The target is a pyridoxamine 5'-phosphate oxidase family protein from Crenobacter sp. SG2303: MTTQELYEFIDRHDHAVLASVTPLHTPEAALVGIAVTPELELVFDTSKNSRKYPNIRQNDQVALVIGWVNETTVQYEGEVWEPSAEMVGRYKDVYFAKFPNGRKRESWPDIAYLVVTPKWIRYSDFNHDPAQIVELRLGK

The starting binder is a 116-residue nanobody: EVQLQASGGGLVQAGGSLRLSCAASRSLSDIFFSGWYRQAPGKQRELVASIFRTGGTYYPDSVKGRFAISRDNAENTVYLQMNSLKPEDTAVYYCNTIDLKLQEFWGQGTQVTVSS

A model of the two together, with the target as the first chain:
Amino acid sequence: MTTQELYEFIDRHDHAVLASVTPLHTPEAALVGIAVTPELELVFDTSKNSRKYPNIRQNDQVALVIGWVNETTVQYEGEVWEPSAEMVGRYKDVYFAKFPNGRKRESWPDIAYLVVTPKWIRYSDFNHDPAQIVELRLGK
Amino acid sequence: EVQLQASGGGLVQAGGSLRLSCAASRSLSDIFFSGWYRQAPGKQRELVASIFRTGGTYYPDSVKGRFAISRDNAENTVYLQMNSLKPEDTAVYYCNTIDLKLQEFWGQGTQVTVSS
Repeated sequence: MTTQELYEFIDRHDHAVLASVTPLHTPEAALVGIAVTPELELVFDTSKNSRKYPNIRQNDQVALVIGWVNETTVQYEGEVWEPSAEMVGRYKDVYFAKFPNGRKRESWPDIAYLVVTPKWIRYSDFNHDPAQIVELRLGK
Repeated sequence: EVQLQASGGGLVQAGGSLRLSCAASRSLSDIFFSGWYRQAPGKQRELVASIFRTGGTYYPDSVKGRFAISRDNAENTVYLQMNSLKPEDTAVYYCNTIDLKLQEFWGQGTQVTVSS
């Protein structure tokens, strides 16, 4: 598997399940629309009134599942951050290229654009025996 | 296969500087990601700098502003410039790369010791 093939696998999925952690160390999961950069960063929008937003603000560690059909999946662990006004334009371009209708939400007062920097990624394909596993350590 | 040779460690006084080098046996044009990690005795290995093929860099807060990663494609070498060194920076430093086929390669460690 090449980096381009992993990028394309992630990019063809519109959604991921995102796990975040509350101040009480309990897990919470939510569906998020995702876009991906060539560095395998993820971009998503969320409401600042969502449960995930305060969780991420106090604990930037997240895990995601991307893909769950055809015996193939990506497990993704990373650090979430909110880009500065100077940086956010580049990530918005990535996000809106994938989700053009998302521009309707850009002017909403409670909208936030968040980036996940990958720290660990595992691709699994169970159509093989043994399963095809590709694992990246990008900070863990 | 990529072979990595890490060098440049040594003993330095607090406030001093060192430059670590990670020489690759093949062209860096085939490298997706290069990272520098450190491990102090009794501690977990931690990433201290990384550079992507596209030039994007990352640093944790503990070293941000003091450490700089760079690469020289002509020399097939990734550098870690470490400035304003503190005793807390004492560790074995390791470099790694991930190629465009998602294969991971590690260099042997180089010891950095910062005296107070």

The site comprises the target's N-terminus, the loop around Glu39, and the C-terminal stretch from Val134 onward. Numbering is sequential along each chain, not by an antibody scheme, and replaced residues always belong to the binder. All structures are modelled, and every binding outcome is predicted from them rather than measured.

## Step 1: Positions 34, 58, 101

The nanobody receives threonine in place of Ser34, asparagine in place of Tyr58 and aspartate in place of Lys101. Only Tyr58 has substantial target contacts, hydrogen-bonding to Glu79 and resting against Lys119. The change is predicted to be about neutral, so the start remains the running best. Asn58 merely grazes target Thr117, suggesting that the tyrosine's contacts are dispensable.

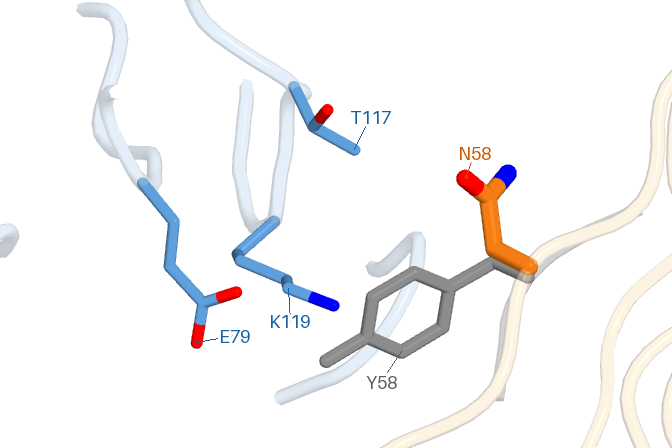
Asparagine (orange) in place of Tyr58 (gray), with target Glu79, Thr117 and Lys119 (blue). Here and below, any dashes link polar atoms that lie close in one sampled model; the description keeps to bonds found in a majority of the models.

## Step 2: Positions 58, 100, 102

Asparagine in place of Tyr58 returns, with lysine in place of Leu100 and tyrosine in place of Leu102. In CDR3, Leu100 pairs backbones with target Thr3, while Leu102 nestles between the target's ends. This seems to hurt predicted binding greatly. No reliable pose emerges; tyrosine may be too bulky for the leucine's niche.

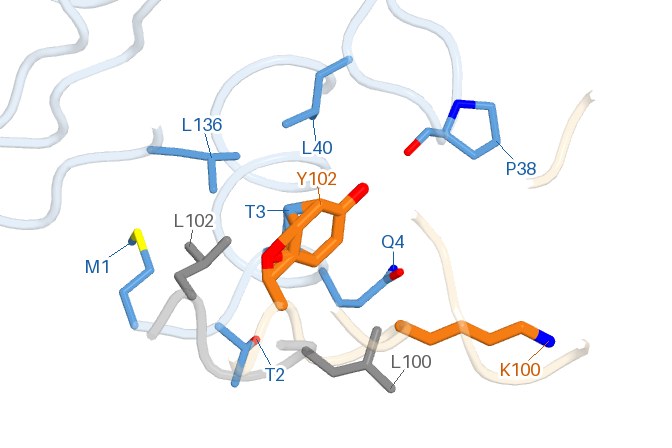
Tyr102 and Lys100 replacements, with target Met1, Thr3 and Leu136.

## Step 3: Positions 33, 54

Asparagine goes in place of Phe33, which lies against target Leu138, and tryptophan in place of Thr54, which hydrogen-bonds to target Glu39. Modelled binding deteriorates sharply, leaving no trustworthy pose. Lost hydrophobic contact or crowding at Glu39 could be responsible.

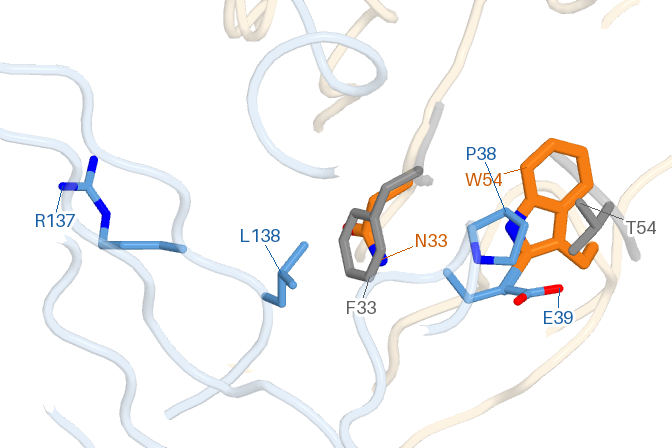
Trp54 and Asn33 replacements, with target Glu39 and Leu138.

## Step 4: Positions 52, 58, 102

Aspartate in place of Phe52, a neighbour of target Glu39, accompanies phenylalanine in place of Tyr58 and valine in place of Leu102. Predicted affinity falls steeply, and the binder's placement becomes uncertain. Aspartate may repel Glu39, and valine may underfill the niche.

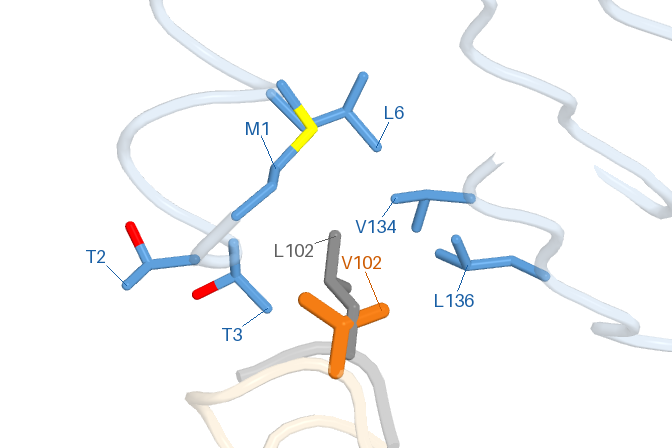
Val102 replacement on the earlier pose, with target Leu6, Val134 and Leu136.

## Step 5: Positions 32, 33, 102

In CDR1, Phe32 covers target Thr3, Glu39 and Leu40. Glutamate goes in its place, with tyrosine in place of both Phe33 and Leu102. The change badly hurts predicted binding and yields no dependable pose. Charge repulsion at Glu39 and bulk at binder position 102 are plausible causes.

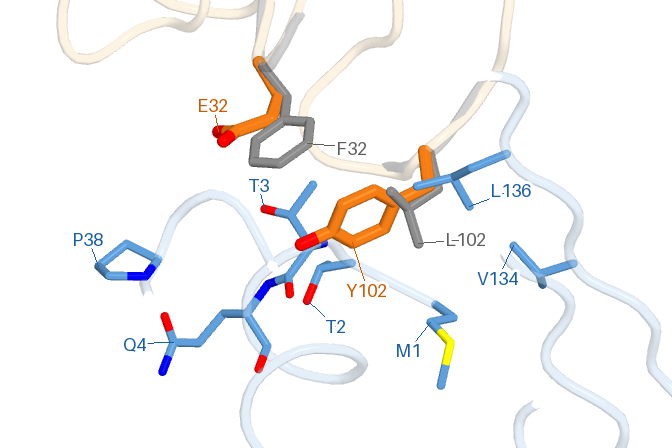
Tyr102 and Glu32 replacements on the earlier pose, with target Thr3, Pro38 and Leu136.

## Step 6: Positions 33, 99, 100

Next come glutamate in place of Phe33, tyrosine in place of Asp99, which brushes target Thr3, and glutamine in place of Leu100. These seem to weaken modelled binding severely. The pose is unresolved, but a carboxylate is probably a poor partner for target Leu138.

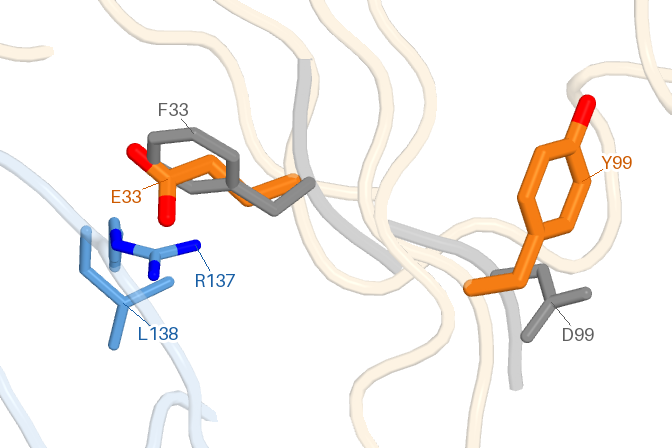
Glu33 and Tyr99 replacements on the earlier pose, with target Arg137 and Leu138.

## Step 7: Positions 58, 96, 98

Phenylalanine in place of Tyr58 joins arginine in place of Asn96 and proline in place of Ile98, two residues skirting target Arg137. Binding is expected to deteriorate greatly, and no credible pose results. Arginine may repel Arg137, and proline may distort CDR3.

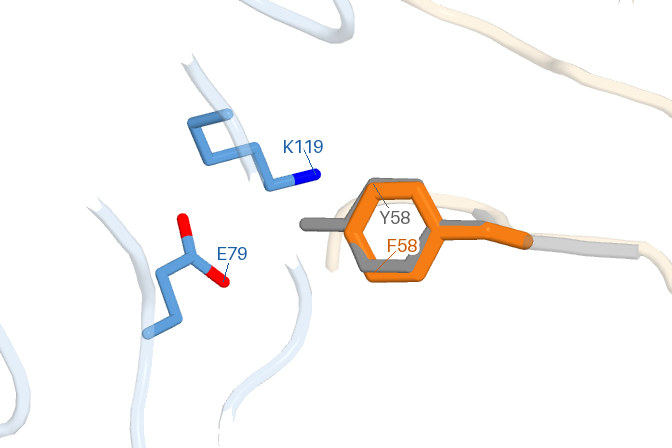
Phe58 replacement on the earlier pose, with target Glu79 and Lys119.

## Step 8: Positions 33, 56, 58

Tyrosine goes in place of Phe33, beside target Leu138, with leucine in place of the unengaged Gly56 and asparagine in place of Tyr58. Predicted affinity rises, and all three enter the running best. Tyr33 keeps the Leu138 contact and hydrogen-bonds to its backbone, while Leu56 reaches target Glu39. Either addition could explain the gain.

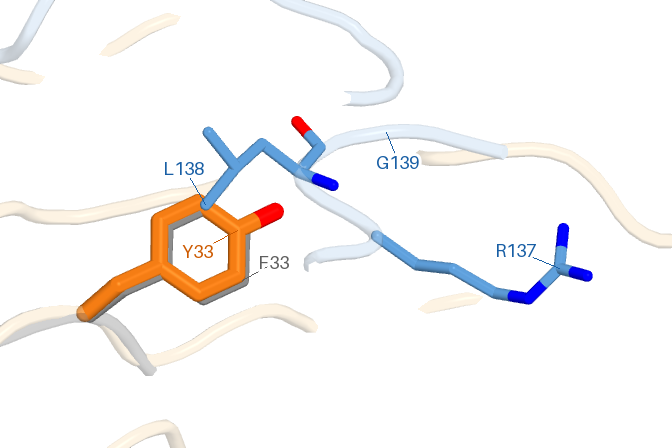
Tyr33 replacement, with target Arg137, Leu138 and Gly139.

## Step 9: Positions 32, 101, 104

Tyrosine in place of Phe32 comes with phenylalanine in place of Lys101 and tryptophan in place of Glu104. Lys101 grazes the target's N-terminus, and Glu104 here only brushes target Arg137. The change greatly hurts predicted binding. Without a reliable pose, crowding by the larger side chains is only a guess.

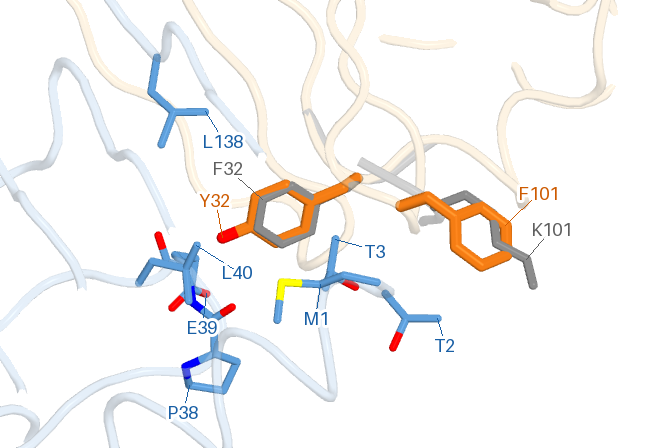
Tyr32 and Phe101 replacements on the earlier pose, with target Met1, Thr3 and Glu39.

## Step 10: Positions 32, 52, 58

This variant has arginine in place of Phe32, tyrosine in place of Phe52 and tryptophan in place of Asn58. Both phenylalanines touch target Glu39. Predicted binding seems to suffer heavily, with no settled pose. Despite its complementary charge, arginine may be unable to reproduce the ring's packing.

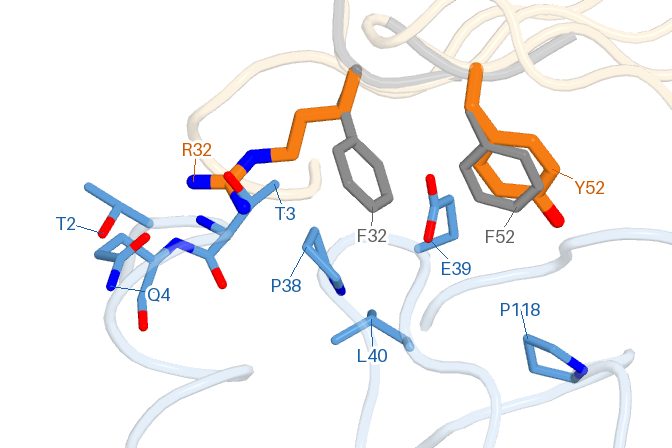
Arg32 and Tyr52 replacements on the earlier pose, with target Thr3, Glu39 and Leu40.

## Step 11: Positions 52, 99, 102

Leucine in place of Phe52 and threonine in place of Asp99 accompany glycine in place of Leu102, the niche's occupant. Computed binding deteriorates sharply, and the pose is uncertain. Glycine presumably leaves the target's hydrophobic Leu6, Val134 and Leu136 uncovered.

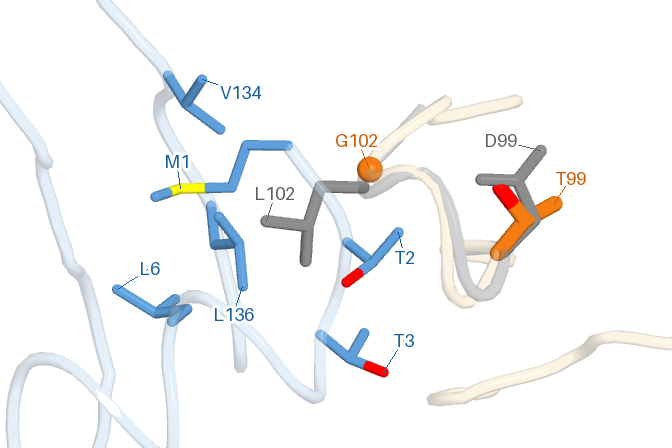
Gly102 and Thr99 replacements on the earlier pose, with target Thr3, Leu6 and Leu136.

## Step 12: Positions 32, 33, 56

Asparagine in place of Phe32, tryptophan in place of Tyr33 and phenylalanine in place of Leu56 alter the partners of target Glu39 and Leu138. Predicted affinity plunges. No convincing pose remains, though losing the Phe32 ring or Tyr33 hydroxyl may contribute.

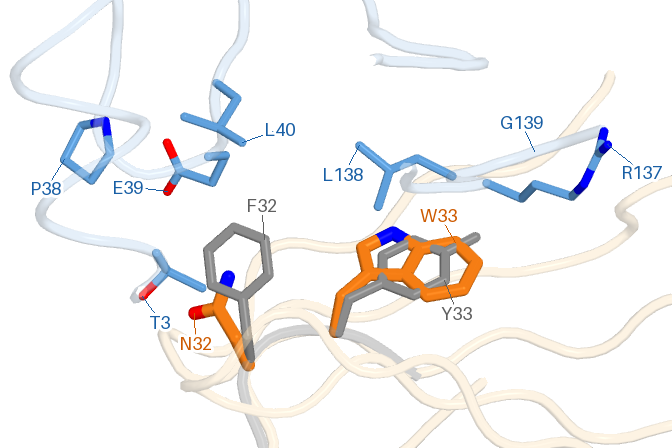
Asn32 and Trp33 replacements on the earlier pose, with target Glu39, Leu40 and Leu138.

## Step 13: Positions 34, 58

Threonine goes in place of Ser34, which lacks a steady contact, and lysine in place of Asn58, which grazes target Thr117. The change helps predicted binding, and both join the running best. Lys58 forms a salt bridge with target Glu41, a plausible source of the gain since Thr34 remains unengaged, although neither is tested alone.

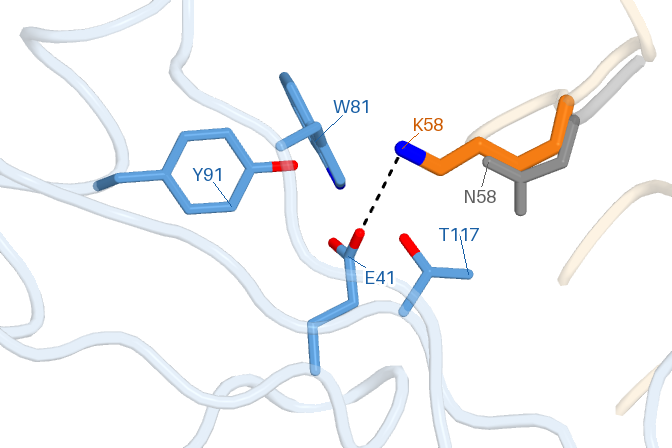
Lys58 replacement, with target Glu41, Trp81, Tyr91 and Thr117.

## Step 14: Positions 32, 54, 102

Around target Glu39, tyrosine goes in place of Phe32 and glutamate in place of Thr54; the niche receives phenylalanine in place of Leu102. This seems to hurt modelled binding greatly. Phe102 keeps the leucine's partners and Tyr32 bonds to the Glu39 backbone, but Glu54 loses the threonine's hydrogen bond. Contacts with target Arg137, Leu138 and Gly139 also disappear, suggesting that repulsion or bulk shifts the binder.

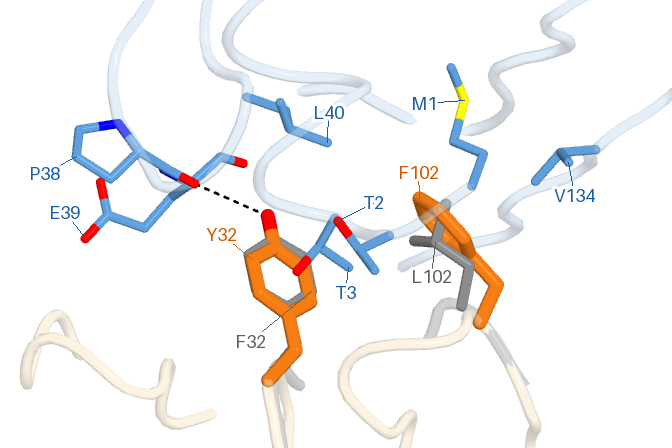
Phe102 and Tyr32 replacements, with target Thr3, Glu39 and Val134.

## Step 15: Positions 52, 56

Tryptophan in place of Phe52 and asparagine in place of Leu56 alter two CDR2 residues resting on target Glu39. Binding is predicted to deteriorate. Both newcomers hydrogen-bond to Glu39 and still lie against it, so the contacts do not explain the loss.

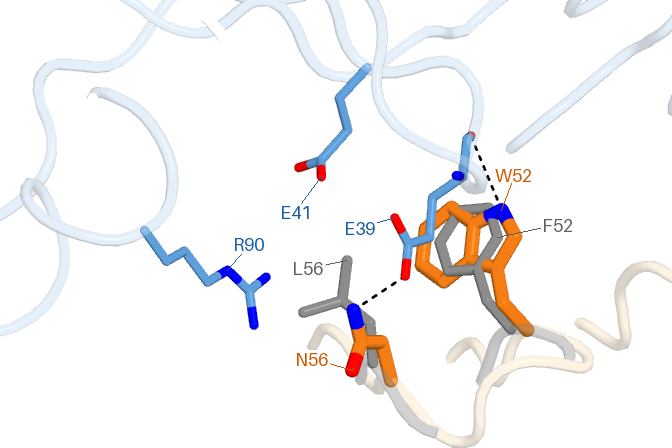
Asn56 and Trp52 replacements, with target Glu39, Glu41 and Arg90.

## Step 16: Positions 56, 99

Phenylalanine goes in place of Leu56, against target Glu39, and glutamate in place of Asp99, near target Thr3. Computed affinity falls steeply. Phe56 additionally reaches target Arg90 and Glu99 stays peripheral, while binder Leu102 loses target Leu6. These small shifts hardly account for so large a drop.

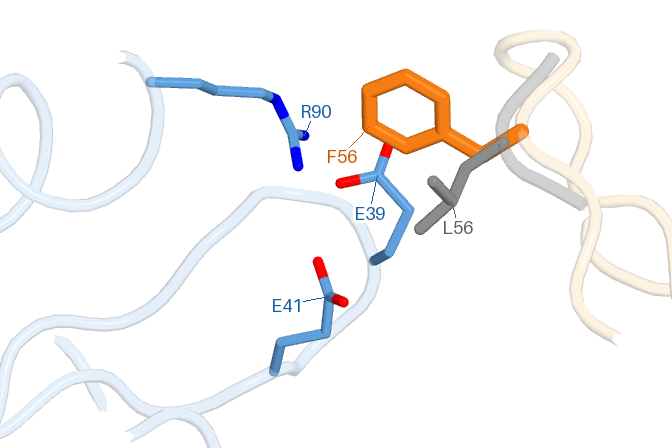
Phe56 replacement, with target Glu39, Glu41 and Arg90.

## Step 17: Positions 30, 102, 104

Glutamate in place of the unengaged Asp30 accompanies isoleucine in place of Leu102 and glutamine in place of Glu104, currently salt-bridged to target Arg137. The change helps predicted binding, and all three are kept. Ile102 retains the leucine's partners, Gln104 hydrogen-bonds to the Arg137 backbone, and Glu30 stays free. Binder Phe52 gains target Leu138, while Tyr33 loses a bond to target Gly139. Isoleucine may fit the niche better, but its contribution is not isolated.

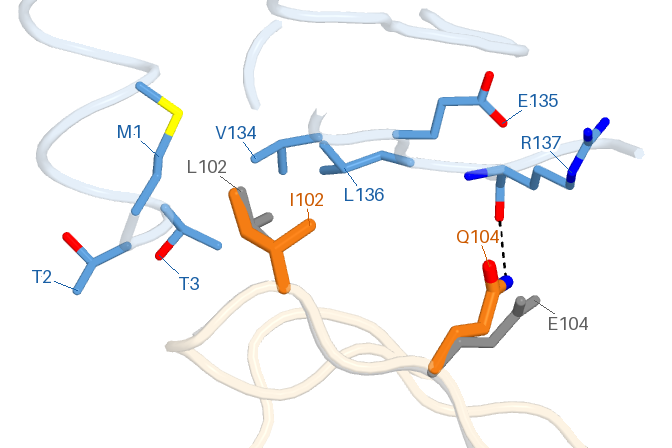
Ile102 and Gln104 replacements, with target Thr3, Val134, Leu136 and Arg137.

## What the target wants

Step 17 gives the best design overall, with a confidently modelled interface and far better predicted binding than the start: EVQLQASGGGLVQAGGSLRLSCAASRSLSEIFYTGWYRQAPGKQRELVASIFRTGLTKYPDSVKGRFAISRDNAENTVYLQMNSLKPEDTAVYYCNTIDLKIQQFWGQGTQVTVSS

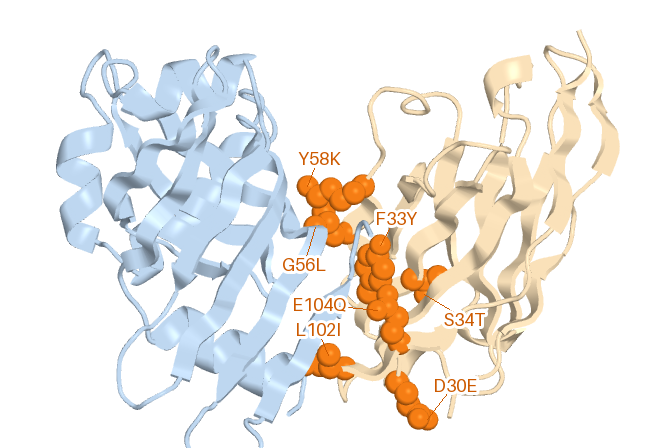
The final complex, with target pale blue, binder pale orange and side chains differing from the start as orange spheres.

The predictions favor a binder that holds both ends of the target and its Glu39 loop. Binder position 102 suits leucine or isoleucine, which bridge those ends. Phe32, Phe52 and Leu56 supply nonpolar surface around target Glu39, and Thr54 adds a compact hydrogen-bonding group. Position 33 suits tyrosine against target Leu138, and position 58 a lysine facing target Glu41. Hydrogen bonds from binder Tyr37, Leu100 and Gln104 to the target's backbone complete the interface.

The predictions disfavor smaller or aromatic residues at 102, replacing Phe32 or Phe52, losing the ring at 33, phenylalanine at 56, and acidic groups beside target Glu39. Because every step combines replacements, each of these preferences is an inference.